Substitutions in a minibinder against a DUF2288 family protein

The target was a DUF2288 family protein from Methylococcales.

Target sequence: MSTPQQNNPIELEKINQETAKIKWSELQRFFAAGQAIFIASNLDLICTAQHMAADNNVFLEEAIANNTIHPVTDEQAKEWLANDISTWTVVVKPWLLVQPITPKPD

Starting binder sequence: QSLLEEAMSDPRFQKLFQGLFFYLFFAPTEKNIDKVVSQIATFLGDDVSDDFKEEFRRDLIEAIKKANSKREAAELLIEVFKKAFIRYKKAQ

Nothing was measured at the bench; all structures and effects on binding were computed predictions.

Candidate 1. G19Q added a side chain in the binder's second helix, where Gly19 only grazed target Gly34 and Pro71. With this substitution, the binder was predicted to hold the target more tightly, and it became the parent for the next comparison. Gln19 rested against both residues, and neighbouring binder Gln18 now reached target Gln35 and Trp95. The glutamine probably filled space that glycine had left empty.

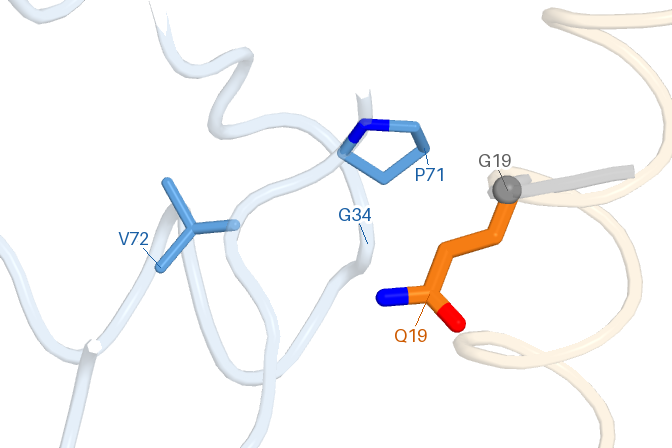
G19Q beside target Gly34, Pro71 and Val72, with the old residue gray, the new one orange and the target's residues blue. Each close-up shows one of several predicted models, with close polar atoms joined by dashes; only those that persist from model to model count as bonds in the text.

Candidate 2. T29N changed a binder loop residue that had no lasting contact with the target. The modelled interface was about as stable as before, and the parent was kept. Asn29 formed a hydrogen bond to target Glu61, which may have done little more than replace bonds to water.

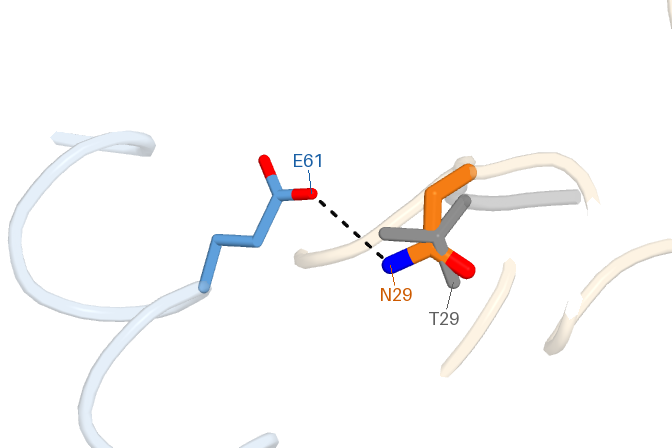
T29N shown with target Glu61.

Candidate 3. A27N/K70L altered binder Ala27, a loop residue lying against target Glu61 and Ile64, and binder Lys70, which met target Asp55 from the fifth helix. The predicted interaction lost a great deal of strength, and the pair was dropped. Asn27 kept only Ile64, Leu70 scarcely reached Asp55, and binder Gln19 came away from target Gly34. Either removing a positive charge near aspartate or pressing an amide against isoleucine could have been responsible.

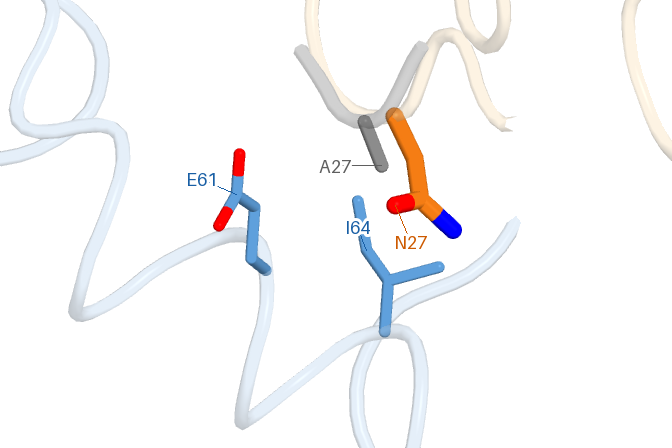
A27N next to target Glu61 and Ile64.

Candidate 4. K15T/Y23L/A27L changed the binder's second helix and the following loop. Lys15 had lain against target Phe31 and Ala32 and formed a salt bridge with Asp74; Tyr23 had covered target Ile64 and Pro71, and Ala27 target Glu61 and Ile64. The combination was a large predicted setback and was discarded. Thr15 hardly reached Asp74, and Leu23 only brushed Ile64, while Leu27 added target Asn57 and Leu60. The binder shifted, bringing its Phe21 and Phe25 onto target Trp95 and its Phe22 onto target His70, but costing its Gln18 and Gln19 some contacts. The new packing apparently could not repay the lost salt bridge and aromatic surface.

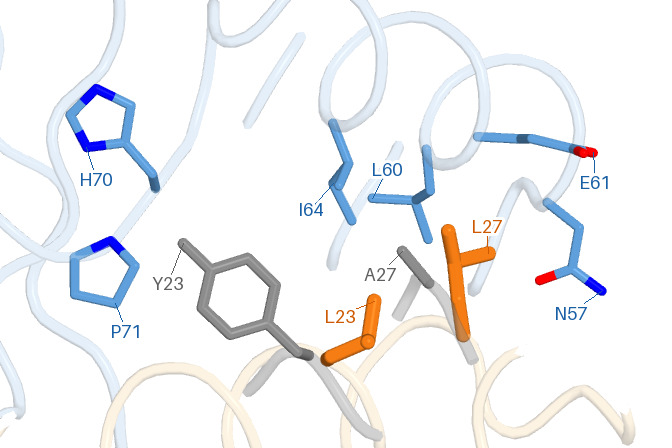
A27L and Y23L among target Asn57, Leu60, Glu61, Ile64, His70 and Pro71.

Candidate 5. F22L replaced a ring on the binder's second helix that sat among target Ile37, Ile64, Ile69, Pro71 and Trp95. Compared with the parent, it gave looser predicted binding and was not kept. Leu22 retained Ile37, Pro71 and Trp95 but lost Ile64 and Ile69. Although hydrophobic, leucine seemed too small to span this patch.

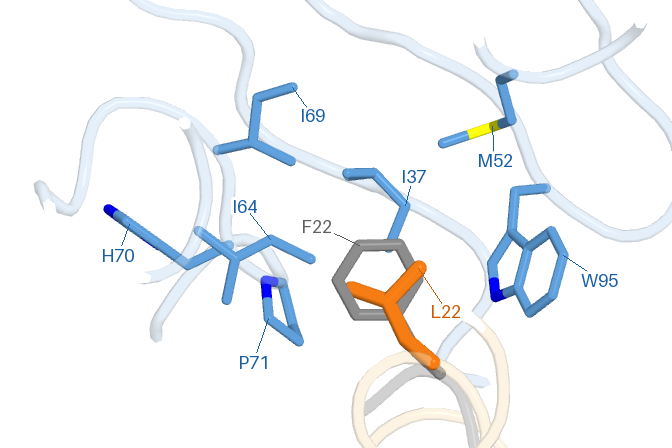
F22L with surrounding target residues, including Ile37, Ile64, Ile69, Pro71 and Trp95.

Candidate 6. Q18N/F26Y changed two residues of the binder's second helix. Gln18 had touched target Ala33, Gly34, Gln35 and Trp95, and Phe26 had nestled against target Met52, Leu60 and Trp95. The pair made the binder stickier in the prediction, and this became the parent. The shorter Asn18 gave up Gln35 and Trp95, stayed on Gly34 and hydrogen-bonded to the Ala33 backbone. Tyr26 preserved the ring's packing and added a hydrogen bond to Trp95. Either bond could have helped by anchoring an already packed region, but neither substitution was tried alone.

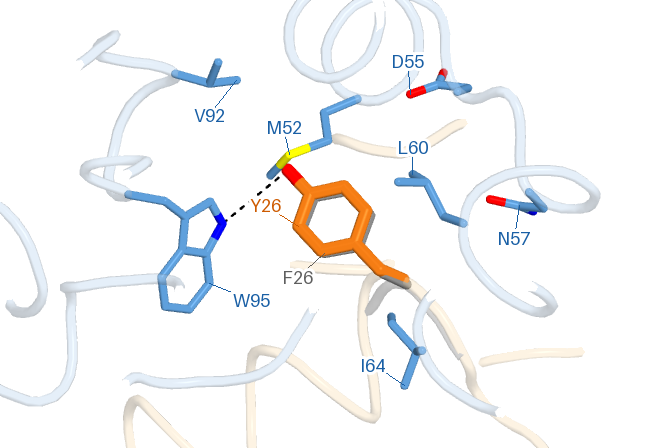
F26Y with nearby target residues, including Met52, Leu60 and Trp95.

Candidate 7. K15Q/F22D/K70R involved binder Lys15, which ran along target Phe31 to Gly34 and paired with Asp74; binder Phe22, in the hydrophobic patch around target Ile37; and binder Lys70, which touched target Asp55 and hydrogen-bonded to Asn57. Predicted binding was far looser, and the parent stood. The binder could not be placed reliably, so no new contacts could be read. Given the cost of even leucine at position 22, a carboxylate in that patch was a likely cause, though losing the charge of Lys15 may have contributed.

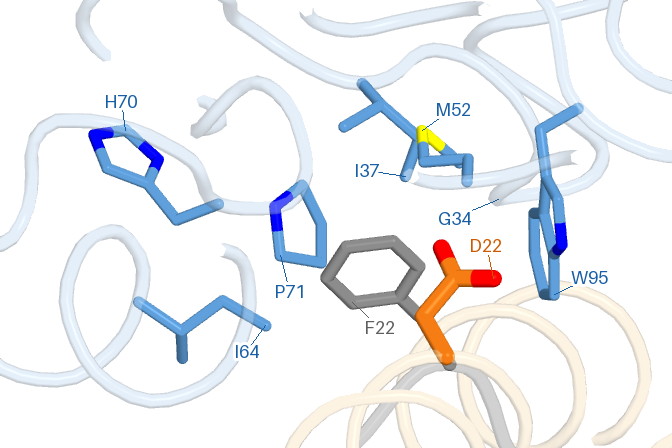
F22D laid onto the parent's pose, near target Ile37, Ile64, Pro71 and Trp95.

Candidate 8. F81M changed a residue in the binder's fifth helix that made no persistent target contact. The modelled interface was less stable, and the substitution was rejected. Met81 did not engage the target either, so the contacts offered no explanation. The ring may have supported the binder's own fold.

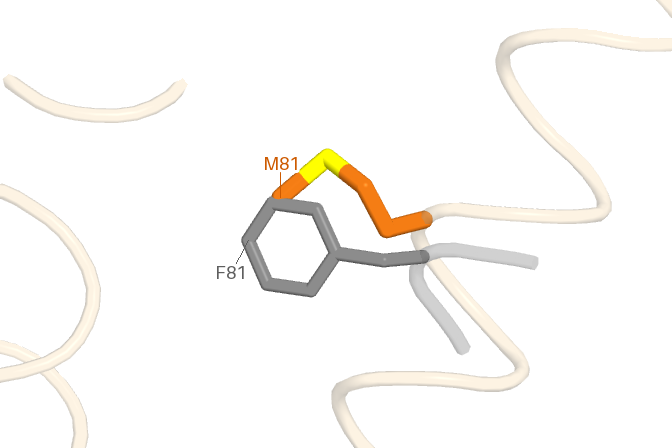
F81M, with no target residue close enough to draw.

Candidate 9. F25L/E55Q/A91S altered the binder's second, fourth and fifth helices, at residues that had no steady hold on the target. The computed interaction gained strength, and all three substitutions passed into the parent. Leu25 lightly touched target Trp95, while binder Gln55 and Ser91 stayed off the interface. Elsewhere, a backbone hydrogen bond appeared between binder Lys70 and target Asp55. A subtle change in seating may have been involved, but no single substitution could be credited.

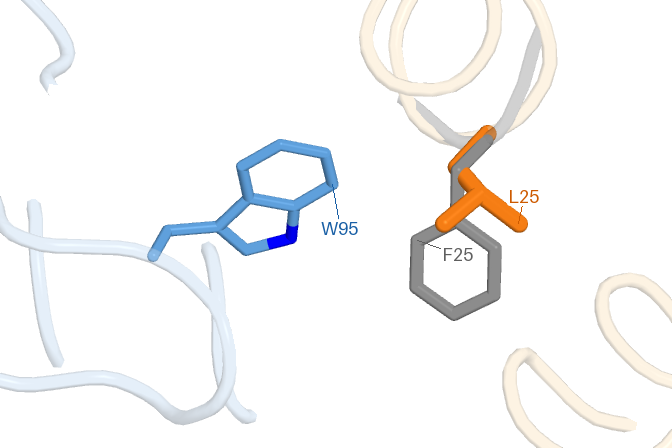
F25L beside target Trp95.

Candidate 10. T29N/V80A changed binder Thr29, which now skimmed target Glu61, and binder Val80, off the interface in the fifth helix. In the prediction it was a wash, and the parent was retained. Neither new residue held a target contact, and the hydrogen bond seen in candidate 2 did not return.

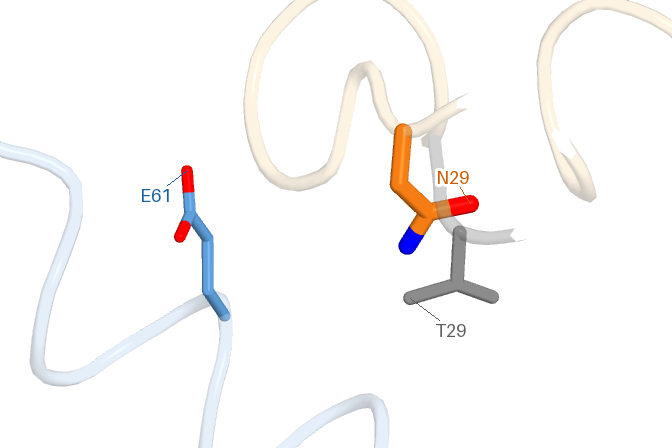
T29N in relation to target Glu61.

Candidate 11. E6Q/S38R made the binder more positive at sites in its first and third helices, neither in regular contact with the target. Predicted binding was equivalent to the parent's, and the pair was set aside. Both new side chains stayed out of the interface, although binder Gln14 settled against target Ala33. The charge changes were probably too remote to matter.

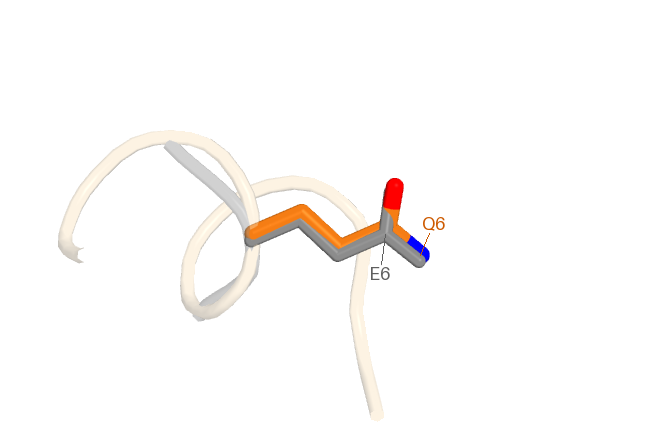
E6Q with the old binder laid onto the new pose and no target residue near enough to draw.

Candidate 12. T29N/D50E/E54S combined the binder loop substitution near target Glu61 with changes to Asp50 and Glu54, which lay outside the interface in the binder's fourth helix. The modelled binder was about as sticky as before, so the parent stayed. None of the new residues engaged the target, which probably explained the result. Binder Gln14 again leaned on target Ala33 without evident benefit.

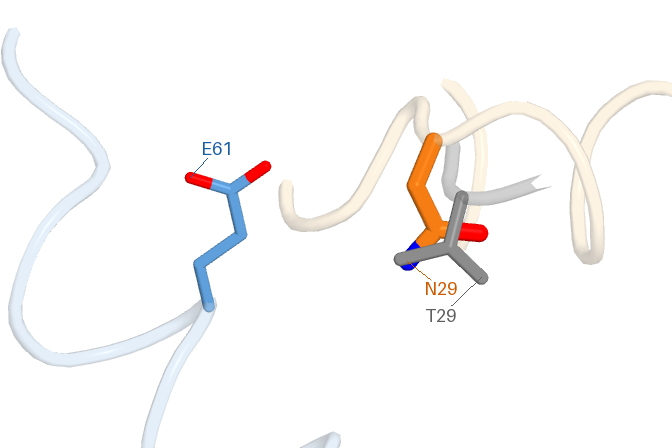
T29N and target Glu61 in close-up.

Candidate 13. T29N/V48A changed two binder loop residues: Thr29, at the fringe of target Glu61, and Val48, which had no stable target partner. The variant was expected to bind much as the parent did and was not carried forward. Neither Asn29 nor Ala48 made a lasting target contact, and binder Gln14 met target Ala33. Neither original side chain appeared essential.

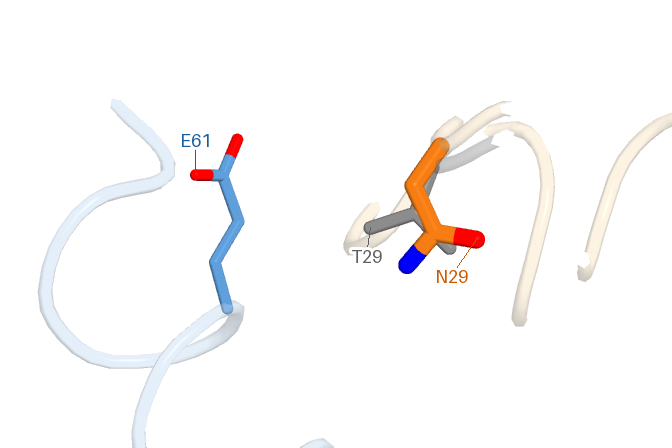
T29N, with Glu61 drawn from the target.

Candidate 14. V36A trimmed a residue in the binder's third helix that took no regular part in the interface. The computed interface remained about as stable, leaving the parent in place. Ala36 likewise had no target partner, and binder Gln14 rested on target Ala33. The fold seemed to tolerate the smaller side chain.

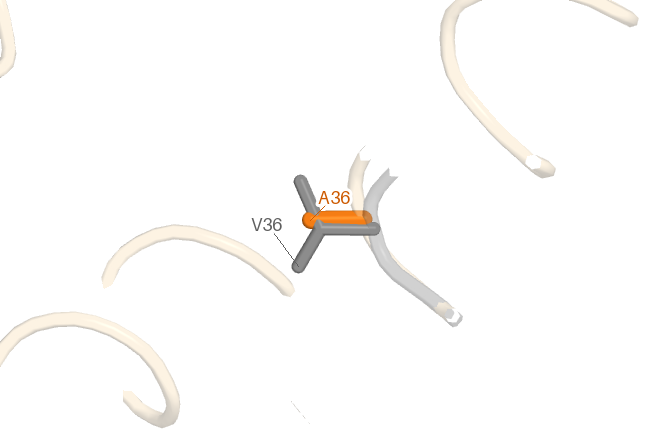
V36A, with no target residue within drawing range.

Candidate 15. P11L/K15L/F21H ran along the binder's second helix. Pro11 had grazed target Ala32, Lys15 had bridged to target Asp74 while lying along Phe31 to Gly34, and Phe21 had brushed target Trp95. This was a large setback in predicted binding, and the variant was dropped. Leu11 remained marginal, His21 had no steady contact, Leu15 kept only Ala32, and binder Gln19 lost target Gly34. Loss of the lysine's reach and charge was the likeliest cause, consistent with candidates 4 and 7, although Lys15 was never changed alone.

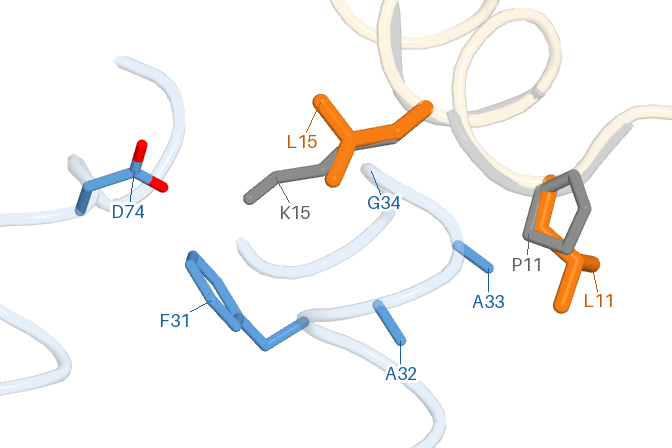
K15L and P11L alongside target Phe31, Ala32, Ala33, Gly34 and Asp74.

Candidate 16. Y26R replaced the binder tyrosine that sat against target Met52, Leu60 and Trp95 and hydrogen-bonded to that tryptophan. Compared with the parent, it produced much looser predicted binding and was rejected. Arg26 still touched Met52 and Leu60, and gained a hydrogen bond to the Met52 backbone and a salt bridge with target Asp55. However, it lost Trp95, and the backbone bond between binder Lys70 and Asp55 disappeared. The new polar contacts apparently could not replace an aromatic ring in this largely hydrophobic site.

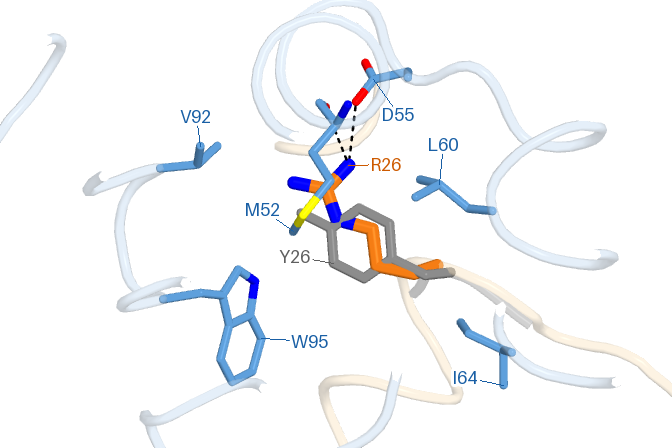
Y26R amid target Met52, Asp55, Leu60, Ile64, Val92 and Trp95.

Candidate 17. Q14M/F56L changed binder Gln14, which just reached target Ala33 from the second helix, and binder Phe56, outside the interface in the fourth. The predicted interaction kept roughly the parent's strength, and neither substitution was adopted. Met14 lay against Ala33, while Leu56 found no target partner. Covering an alanine at the rim probably buried too little surface to help.

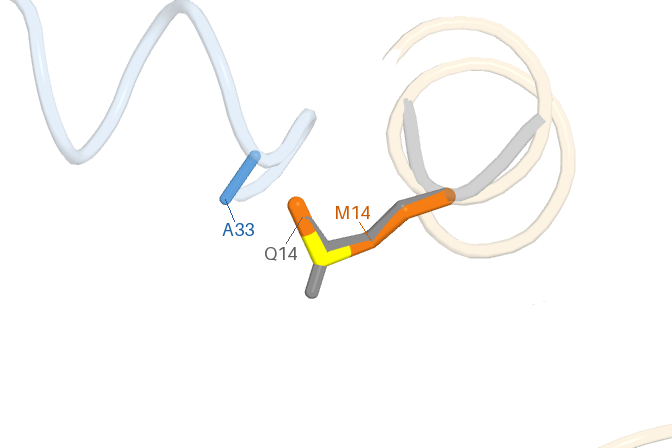
Q14M next to target Ala33.

Candidate 18. T29N was tried alone on the current parent, where binder Thr29 lightly touched target Glu61. It was predicted to be a wash, and the parent was kept. Asn29 made the same glancing contact, suggesting again that either small polar residue served equally well here.

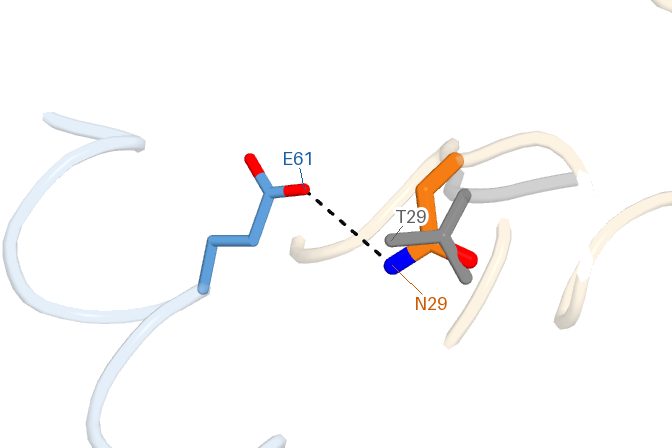
T29N viewed with target Glu61.

The best design overall was candidate 9, which carried Q18N/G19Q/F25L/F26Y/E55Q/A91S and was predicted to bind far better than the starting binder.

Final binder sequence: QSLLEEAMSDPRFQKLFNQLFFYLLYAPTEKNIDKVVSQIATFLGDDVSDDFKEQFRRDLIEAIKKANSKREAAELLIEVFKKAFIRYKKSQ

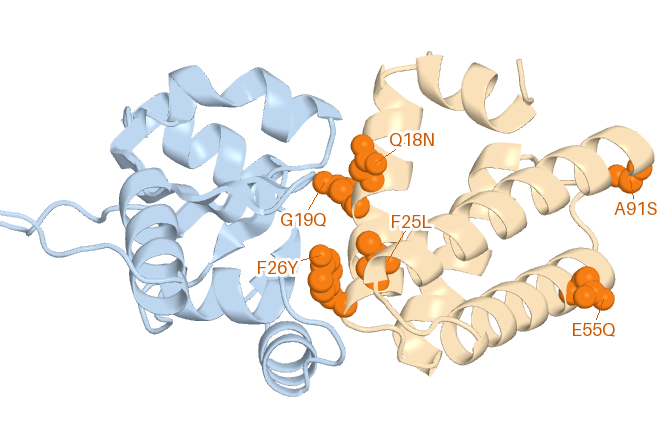
The whole final complex, with the target pale blue, the binder pale orange and side chains that differ from the start as orange spheres.

The predictions favored a binder whose second helix laid aromatic rings across the target's hydrophobic surface. Binder Phe22 spanned target Ile37, Ile64, Ile69, Pro71 and Trp95, with binder Tyr23 alongside on Ile64 and Pro71. Binder Tyr26 covered target Met52 and Leu60 and hydrogen-bonded to Trp95.

Around these rings, the favored binder had amides at 18 and 19, with Asn18 bonding to the backbone of target Ala33 and Gln19 filling in against target Gly34 and Pro71. It also kept Lys15 paired with target Asp74, Lys70 against target Asp55, and a small Ala27 beside target Glu61 and Ile64. The evidence for binder positions 15, 18, 23, 27 and 70 came only from combined substitutions and was less certain.

The predictions argued against a smaller or charged residue at binder position 22, arginine at 26, and combinations that removed Lys15. They also favored keeping binder Phe81, despite its lack of target contact. Extra contacts at binder positions 14 and 29 brought no evident gain, and even a new salt bridge did not make up for lost aromatic packing.